# Design review: a three-helix minibinder against a bacterial 4-diphosphocytidyl-2-C-methyl-D-erythritol kinase

The target is 4-diphosphocytidyl-2-C-methyl-D-erythritol kinase from Acidobacteriota, an enzyme of the non-mevalonate route to isoprenoids. The binder is a 63-residue minibinder.

Target sequence: MSGAARQARGAQVRALAKINLDLRVLAKRADGYHELRTIFQTISLADTLDISFTPGRKTSIDLDDPLGLPGNLAERAARLVMETLRVAGRVEIRLVKRIPMGAGLGGGSSDAAAVLLALPVLAGRRPDLATLCEMGQQLGSDVPFFLLGGRAVGIGRGSELFPLPDAPARPGLLVTPDVHVSTADAYERLSDRLDRPADKVFSFQSQAWAAGAGTQGENDFEAVVFEQHPRLAALKKRLKGAGAAAAMMTGSGSALFGLFGDREAAGRAFGRFGDEKRFRISLVGRGGYRSMWWRALGAHIDGRMWPPRSRYAR

Starting binder sequence: MKEVNFIMKDIYNIKTKEQRKEYKIFLKELKKKYKKLIGKISEEELKRRIKMDLSLFLHDLFS

Here is the predicted structure of the unmutated complex.
């Protein structure tokens, strides 16, 4: 069978994890959610997705997920793309999970964003960035961040995003202990301690991080989570003692990260955490993030830029 | 519009002449677009759309 006009089109893409460089939980909103202020940053730890699309009259979506969990966001993202863009055909997704689940790293949301970025291109469609972001919001509050990548301030429920300029890459160490933290429980415990901090002074450090002068951020969840899990507090101390210039829990946990002055220092620290599941990481700026996507999908694009820019770009 | 100015002052330090020029063009277009919608959509939806447009502008500016 020769390669006909209905030949399958495929790509292998990477769905990067994120960390929170700073995270503040503020007063409860009228809608029952807490106001958040955070700095998101993509990092080099990634899932791999092999995605193929074959045009056809009926839509079918086949997700090969080793964990087999129902309601996988990658499958939901594929359905949303097919419905929103009114495209039919066979979608096949093979997922290799490397990002630890439920650890504050955003792997599931990143997988969904990867489908949103890749599947339209494979199906011969080019939605604009606004359309992609609206689809992402339907899938989860973190999904839009992974459509942008790099470093961004998140406000509101974490879904109101304000991108920051890239800063120099920094090497790091990620430690992912086998400790489960319920995000809902962490919010509840923190809410019991909050004194309605509408006028509380806090530092976003967004300009300092953008200028390369960033130091230790803070994560409001640490107080309540470390009380429940003293091992996490000990791991943070170990990261600082191993030479991390910044060490912090990401999200509501349980993953912790340390950022180092150079790759050699990170390598020495990596060797000191052999008793833990851990990863060497680097911060991935928006420039590198966009280049990664272009390298993965550029062969399917007729001389246009992808990921898309807004209508404000030249 | 006051919300856009607050966000830009609080979070960002726009440094280059070209970035400042792009920002002024963006503000002019934003005001024109959303002035026509005052009273036609809820204030909450108006704010949401303005924040989205700002987010996308910043993405382009810093990419």

The site combined a greasy strand segment (Leu161, Phe162, Pro163) with nonpolar helix residues (Leu129, Ala130, Cys133, Leu148) and a loop from Pro308 to Arg314, rich in arginine. Acidic Glu134 and Glu160 lay nearby. In the starting model, binder helix 3 did most of the work: Leu54 and Leu58 packed against target Phe162, Leu56 against Leu129 and Ala130, and Asp60 bonded to the loop at Ser310 and Ala313. Helix 1 added Ile7 and Tyr12 at Phe162, while helix 2 faced Tyr312 and Arg311.

Everything here, structures and outcomes alike, was computed by a model that judged the interface; nothing was measured. Each variant was compared with the best design so far.

## 1. Aspartate 10 to asparagine

This variant made a single substitution in helix 1, aspartate 10 to asparagine. It was predicted to bind better than the starting design and became the best design so far. Asp10 had only brushed target Gln207; Asn10 lay lightly against Ser203, Ser206 and Gln207. These neighbors are polar but uncharged, so a neutral amide may simply have suited them better than a negative charge.

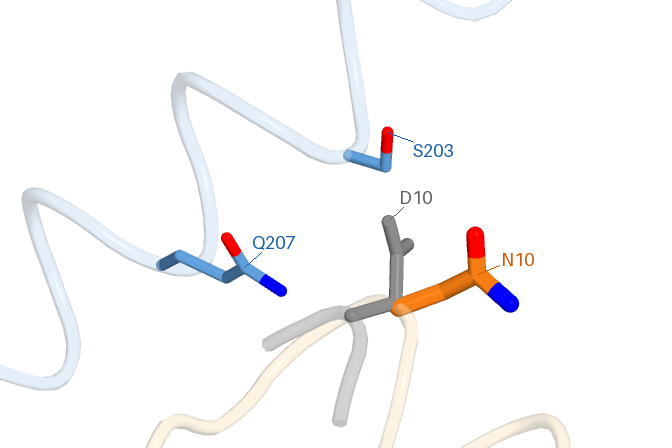
Aspartate 10 to asparagine, with the old side chain in gray, the new one in orange and target residues Ser203 and Gln207 in blue. Each close-up shows one of several predicted models, with close polar atoms joined by dashes; the text follows the consensus of the predictions, so the two can differ.

## 2. Methionine 52 to tyrosine, leucine 56 to threonine

Two helix 3 substitutions came together: methionine 52 to tyrosine and leucine 56 to threonine. Predicted affinity fell by a large margin, and the best design so far was kept. Met52 had packed on target Cys133, and Leu56 on Leu129, Ala130 and Ser310. With the changes, the model could not place either new side chain reliably. Threonine is smaller and more polar than leucine, which probably suited that nonpolar patch poorly, but the pair was not separated.

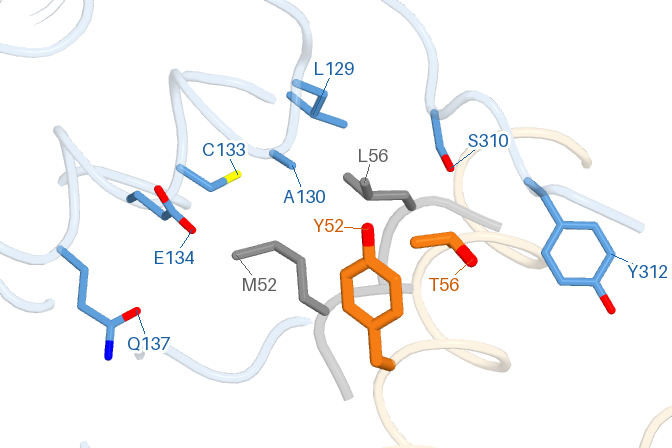
Methionine 52 to tyrosine and leucine 56 to threonine, near target residues Leu129, Ala130, Cys133 and Tyr312.

## 3. Isoleucine 7 to tyrosine, phenylalanine 62 to tryptophan, serine 63 to glutamate

This variant changed isoleucine 7 to tyrosine in helix 1, phenylalanine 62 to tryptophan in helix 3, and serine 63 to glutamate at the chain's end. It came out behind in the prediction and was set aside. Tyr7 kept target Phe162 and added Ile155 and Phe202; Trp62 kept Leu164 and Pro165 and added Pro163, including a hydrogen bond to its backbone. Glu63 touched only Arg309, and lightly. Elsewhere, Ile11 lost Val153, Asp53 its hydrogen bond to Tyr312, and Asp60 its bond to the backbone of Ala313. The larger rings may have been accommodated at the expense of those contacts, though no single substitution can be blamed.

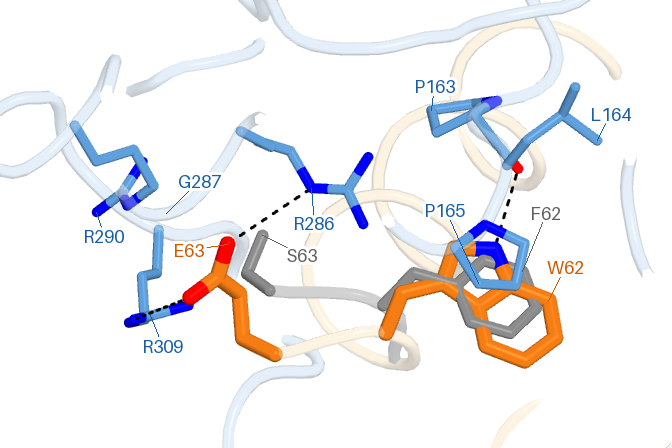
Phenylalanine 62 to tryptophan and serine 63 to glutamate, near target residues Pro163, Leu164, Pro165 and Arg309.

## 4. Leucine 54 to isoleucine, serine 55 to methionine, histidine 59 to asparagine

Three helix 3 substitutions were combined: leucine 54 to isoleucine, serine 55 to methionine and histidine 59 to asparagine. The variant was expected to be a stronger binder, and all three were carried forward. Ile54 stayed on target Phe162. Ser55 had bonded to the backbone of Leu161; Met55 gave that up and packed on Cys133, Leu148, Leu161 and Pro163. His59 had packed on Leu129, Leu148 and Arg286 and bonded to Arg290, whereas Asn59 kept Leu148 and bonded to Arg286. There were losses too, including the salt bridge from Glu29 to Arg314. A nonpolar side chain at 55 matches its greasy surroundings, a likely but unisolated source of the gain.

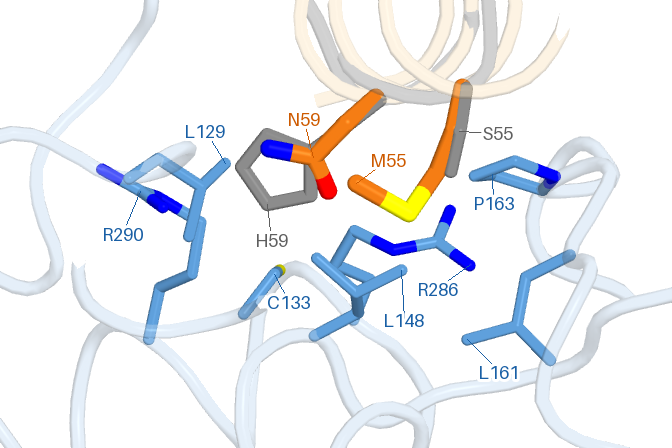
Serine 55 to methionine and histidine 59 to asparagine, near target residues Cys133, Leu148, Leu161, Pro163 and Arg286.

## 5. Phenylalanine 6 to valine, isoleucine 7 to threonine, aspartate 60 to asparagine

Here phenylalanine 6 became valine and isoleucine 7 became threonine in helix 1, while aspartate 60 became asparagine in helix 3. Binding was predicted to be worse, so none was retained. Val6 lost Phe6's packing on target Phe202, and Thr7 stayed on Phe162. Asp60 had packed on Arg309, Ser310, Tyr312 and Ala313, with hydrogen bonds to Ser310 and to the backbone of Ser310 and Ala313. Asn60 kept only Tyr312 and Ala313, bonding to the backbone of Tyr312. Losing a negative charge beside an arginine-rich loop may have hurt, but three substitutions changed at once.

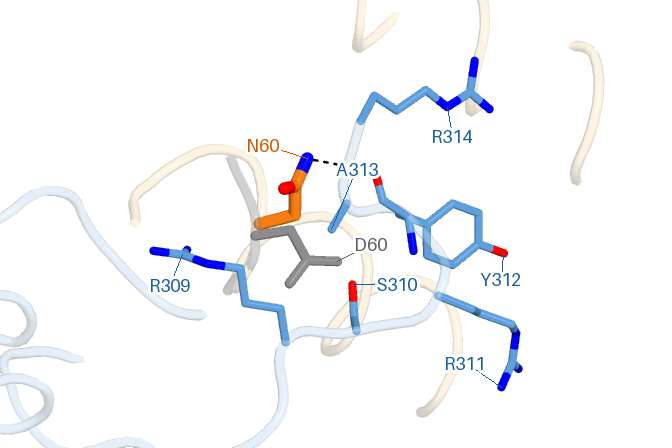
Aspartate 60 to asparagine, near target residues Arg309, Ser310, Tyr312 and Ala313.

## 6. Asparagine 59 to tryptophan

One helix 3 substitution was made, asparagine 59 to tryptophan. Predicted affinity was essentially unchanged, and the best design so far stayed as it was. Asn59 had packed on target Leu148 and bonded to Arg286. Trp59 reached much further, packing on Leu129, Leu148, Arg286, Arg290 and Pro307 and bonding to the backbone of Pro308. The contacts do not explain why this larger footprint brought no predicted benefit.

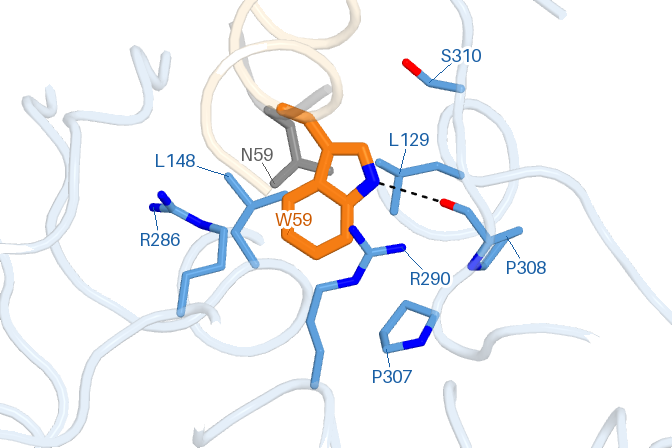
Asparagine 59 to tryptophan, near target residues Leu129, Leu148, Arg286, Arg290, Pro307 and Pro308.

## 7. Leucine 56 to histidine, phenylalanine 62 to arginine

This variant paired leucine 56 to histidine with phenylalanine 62 to arginine, both in helix 3. It was predicted to diminish binding and was not adopted. His56 kept Leu56's neighbors, target Leu129, Ala130, Ser310 and Tyr312. Arg62, however, held no lasting contact where Phe62 had packed on Leu164 and Pro165. The binder also moved in the model, and Arg48 lost its salt bridge with Glu134. A charged side chain is a poor replacement for an aromatic one on a nonpolar surface, a plausible reason, though the histidine may have contributed.

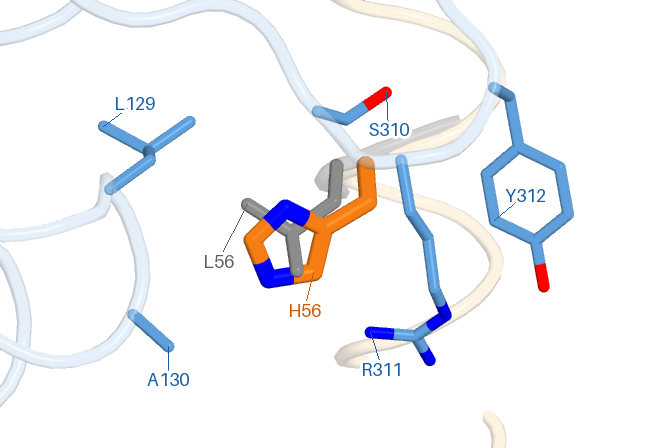
Leucine 56 to histidine, near target residues Leu129, Ala130, Ser310 and Tyr312.

## 8. Isoleucine 54 to leucine, methionine 55 to phenylalanine, phenylalanine 62 to tyrosine

Three helix 3 positions changed: isoleucine 54 to leucine, methionine 55 to phenylalanine and phenylalanine 62 to tyrosine. The variant came out far behind in the prediction and was dropped. Yet all three new side chains kept their predecessors' partners: Leu54 on target Phe162, Phe55 on Cys133, Leu148, Leu161 and Pro163, and Tyr62 on Leu164 and Pro165. The only loss was Met52's packing on Ala130. The contacts do not account for so large a drop, nor do they show which substitution caused it.

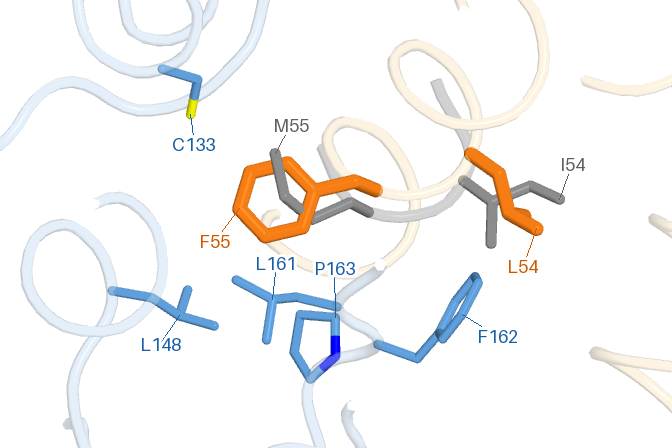
Isoleucine 54 to leucine and methionine 55 to phenylalanine, near target residues Cys133, Leu148, Leu161, Phe162 and Pro163.

## 9. Methionine 55 to histidine

Position 55 in helix 3 was changed alone, methionine to histidine. This was expected to be a much weaker binder, and methionine stayed. Met55 had packed on target Cys133, Leu148, Leu161 and Pro163; the model found no dependable placement for His55. A bulky polar ring probably fits badly among those mostly nonpolar residues. The original serine was polar too, but much smaller.

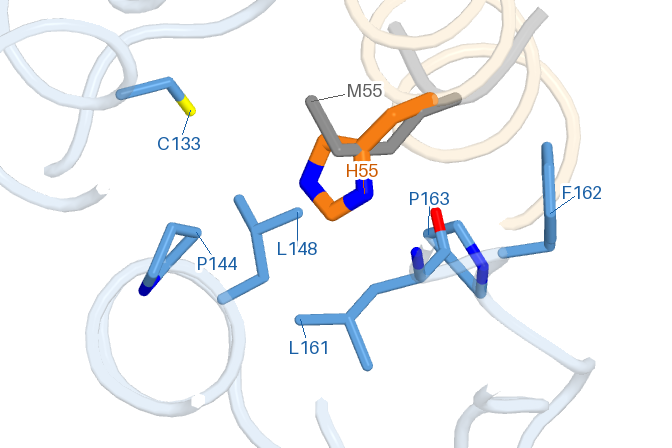
Methionine 55 to histidine, near target residues Cys133, Leu148, Leu161 and Pro163.

## 10. Phenylalanine 6 to glutamine

In helix 1, phenylalanine 6 was replaced by glutamine. The substitution was predicted to boost binding, and it was carried forward. Phe6 had packed on target Phe202, while Gln6 packed on Gln205 instead. Nearby, Glu3 gained Arg37, Asn10 gained Trp209 and Ile14 gained Pro165. A polar side chain may be more at ease beside Gln205, with the added helix 1 contacts perhaps helping.

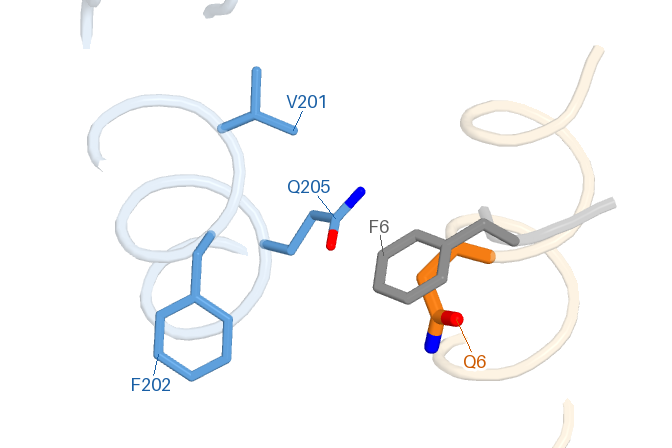
Phenylalanine 6 to glutamine, near target residues Val201, Phe202 and Gln205.

## 11. Lysine 15 to leucine, lysine 33 to glutamate

This variant changed lysine 15 to leucine in the loop after helix 1 and lysine 33 to glutamate in helix 2. Predicted affinity rose by a large margin, making this the best design so far. Neither Lys15 nor Leu15 held a lasting target contact. Lys33 had placed its positive charge close to target Arg311; Glu33 formed a salt bridge with it. Replacing repulsion with attraction is the likeliest reason, although leucine's share is unknown. Ile14 also gained Trp209 and Lys51 gained Phe162, while Glu3 lost its salt bridge with Arg37 and came close to Glu160, a like charge.

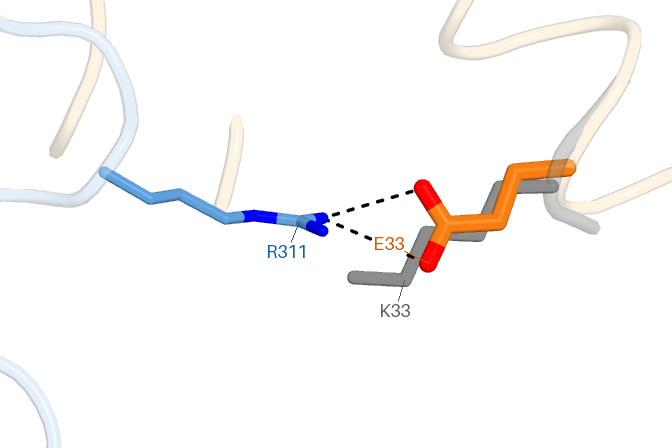
Lysine 33 to glutamate, near target residue Arg311.

## 12. Isoleucine 7 to tyrosine, glutamate 22 to arginine

Isoleucine 7 to tyrosine in helix 1 was combined with glutamate 22 to arginine in helix 2. The pair was predicted to bind worse, and neither was kept. Tyr7 held target Ile155 and Phe162 and gained a hydrogen bond to Gln205, but lost Trp209. Glu22 had formed a salt bridge with Arg314; Arg22 merely grazed Tyr312. Reversing the charge beside an arginine probably hurt, though tyrosine's part remains open.

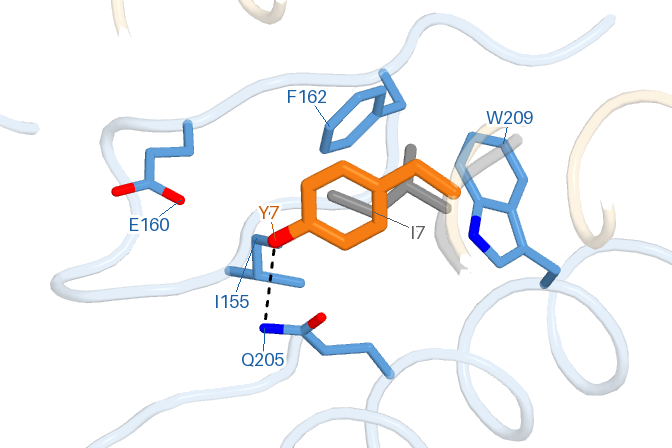
Isoleucine 7 to tyrosine, near target residues Ile155, Phe162, Gln205 and Trp209.

## 13. Methionine 55 to phenylalanine

Methionine 55 to phenylalanine was made on its own, in helix 3. It was expected to be a weaker binder, so methionine remained. Met55 now packed on target Leu148, Leu161 and Pro163; Phe55 kept all three and added Leu129 and Cys133, and the backbone of Leu56 gained a hydrogen bond to Ser310. More contacts thus accompanied a worse prediction, which they cannot explain. Phenylalanine's stiffer ring may fit less comfortably than methionine's flexible chain.

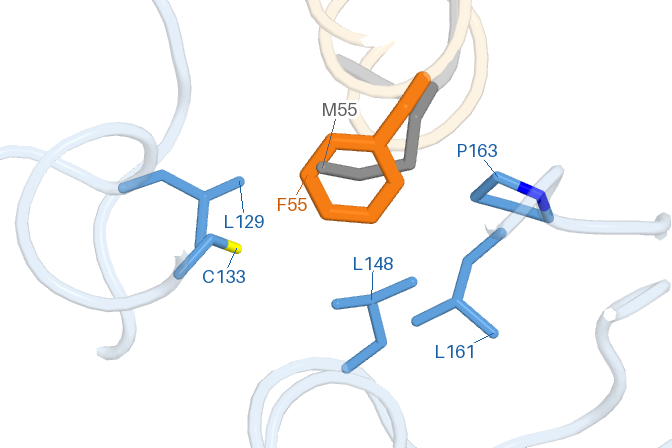
Methionine 55 to phenylalanine, near target residues Leu129, Cys133, Leu148, Leu161 and Pro163.

## 14. Isoleucine 14 to valine, phenylalanine 26 to tyrosine, lysine 51 to arginine

The substitutions were isoleucine 14 to valine in helix 1, phenylalanine 26 to tyrosine in helix 2 and lysine 51 to arginine in helix 3. Binding was predicted to be far worse, and the best design so far stood. Val14 packed on target Pro165 instead of Trp209, Tyr26 stayed on Tyr312, and Arg51 kept the salt bridge with Glu160 but lost Phe162. Glu3 regained its salt bridge with Arg37, while Leu56 lost Tyr312. Valine's smaller side chain may have cost the tryptophan contact, but the contacts do not explain the size of the fall.

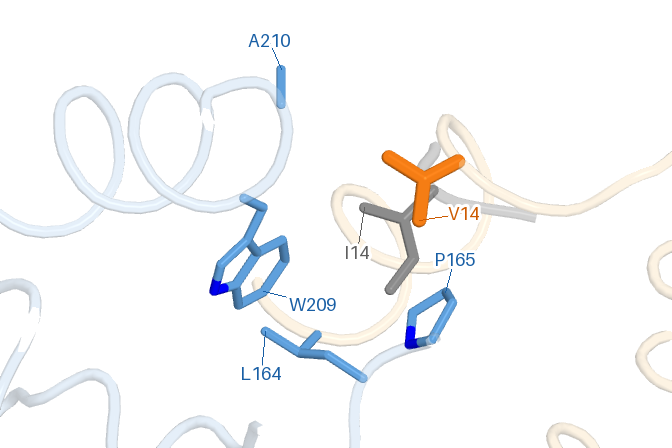
Isoleucine 14 to valine, near target residues Leu164, Pro165, Trp209 and Ala210.

## The final design and what this target wants

The overall best was the variant from trial 11, predicted to bind far better than the start. It carried asparagine 10, isoleucine 54, methionine 55, asparagine 59, glutamine 6, leucine 15 and glutamate 33.

Final binder sequence: MKEVNQIMKNIYNILTKEQRKEYKIFLKELKKEYKKLIGKISEEELKRRIKMDIMLFLNDLFS

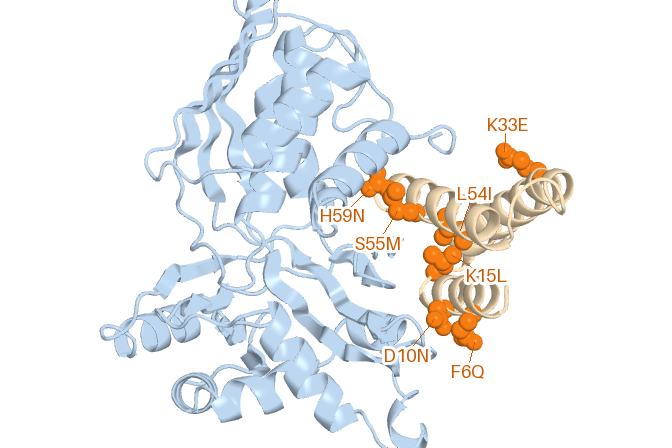
The whole final complex, with the target in pale blue, the binder in pale orange and side chains that differ from the start as orange spheres.

The predictions favor a nonpolar center flanked by matched charges. On helix 3, position 55 faces target Leu148, Leu161 and Pro163 and favors flexible, nonpolar methionine; histidine and phenylalanine each did worse there alone. Leucine at 56 and phenylalanine at 62 are the safer choices, since every replacement tried came out behind, though always in company. The same caution applies to isoleucine 7, which meets Ile155, Phe162 and Trp209.

Around the arginine-rich loop, acidic side chains are favored: Glu33 and Asp53 toward Arg311, Glu22 toward Arg314, and Asp60 at Ser310 and Ala313. Basic residues are best avoided beside those arginines, but Lys51 suits Glu160. On helix 1, neutral polar residues did well at 6 and 10. Position 59 is more tolerant, with asparagine and tryptophan predicted about equal. Glu3 remains a loose end, close to the like charges of Glu35 and Glu160, and no replacement was tried there.

Finally, extra contacts are not a goal in themselves: the larger rings at 55 and 59 gained neighbors without any predicted gain in affinity.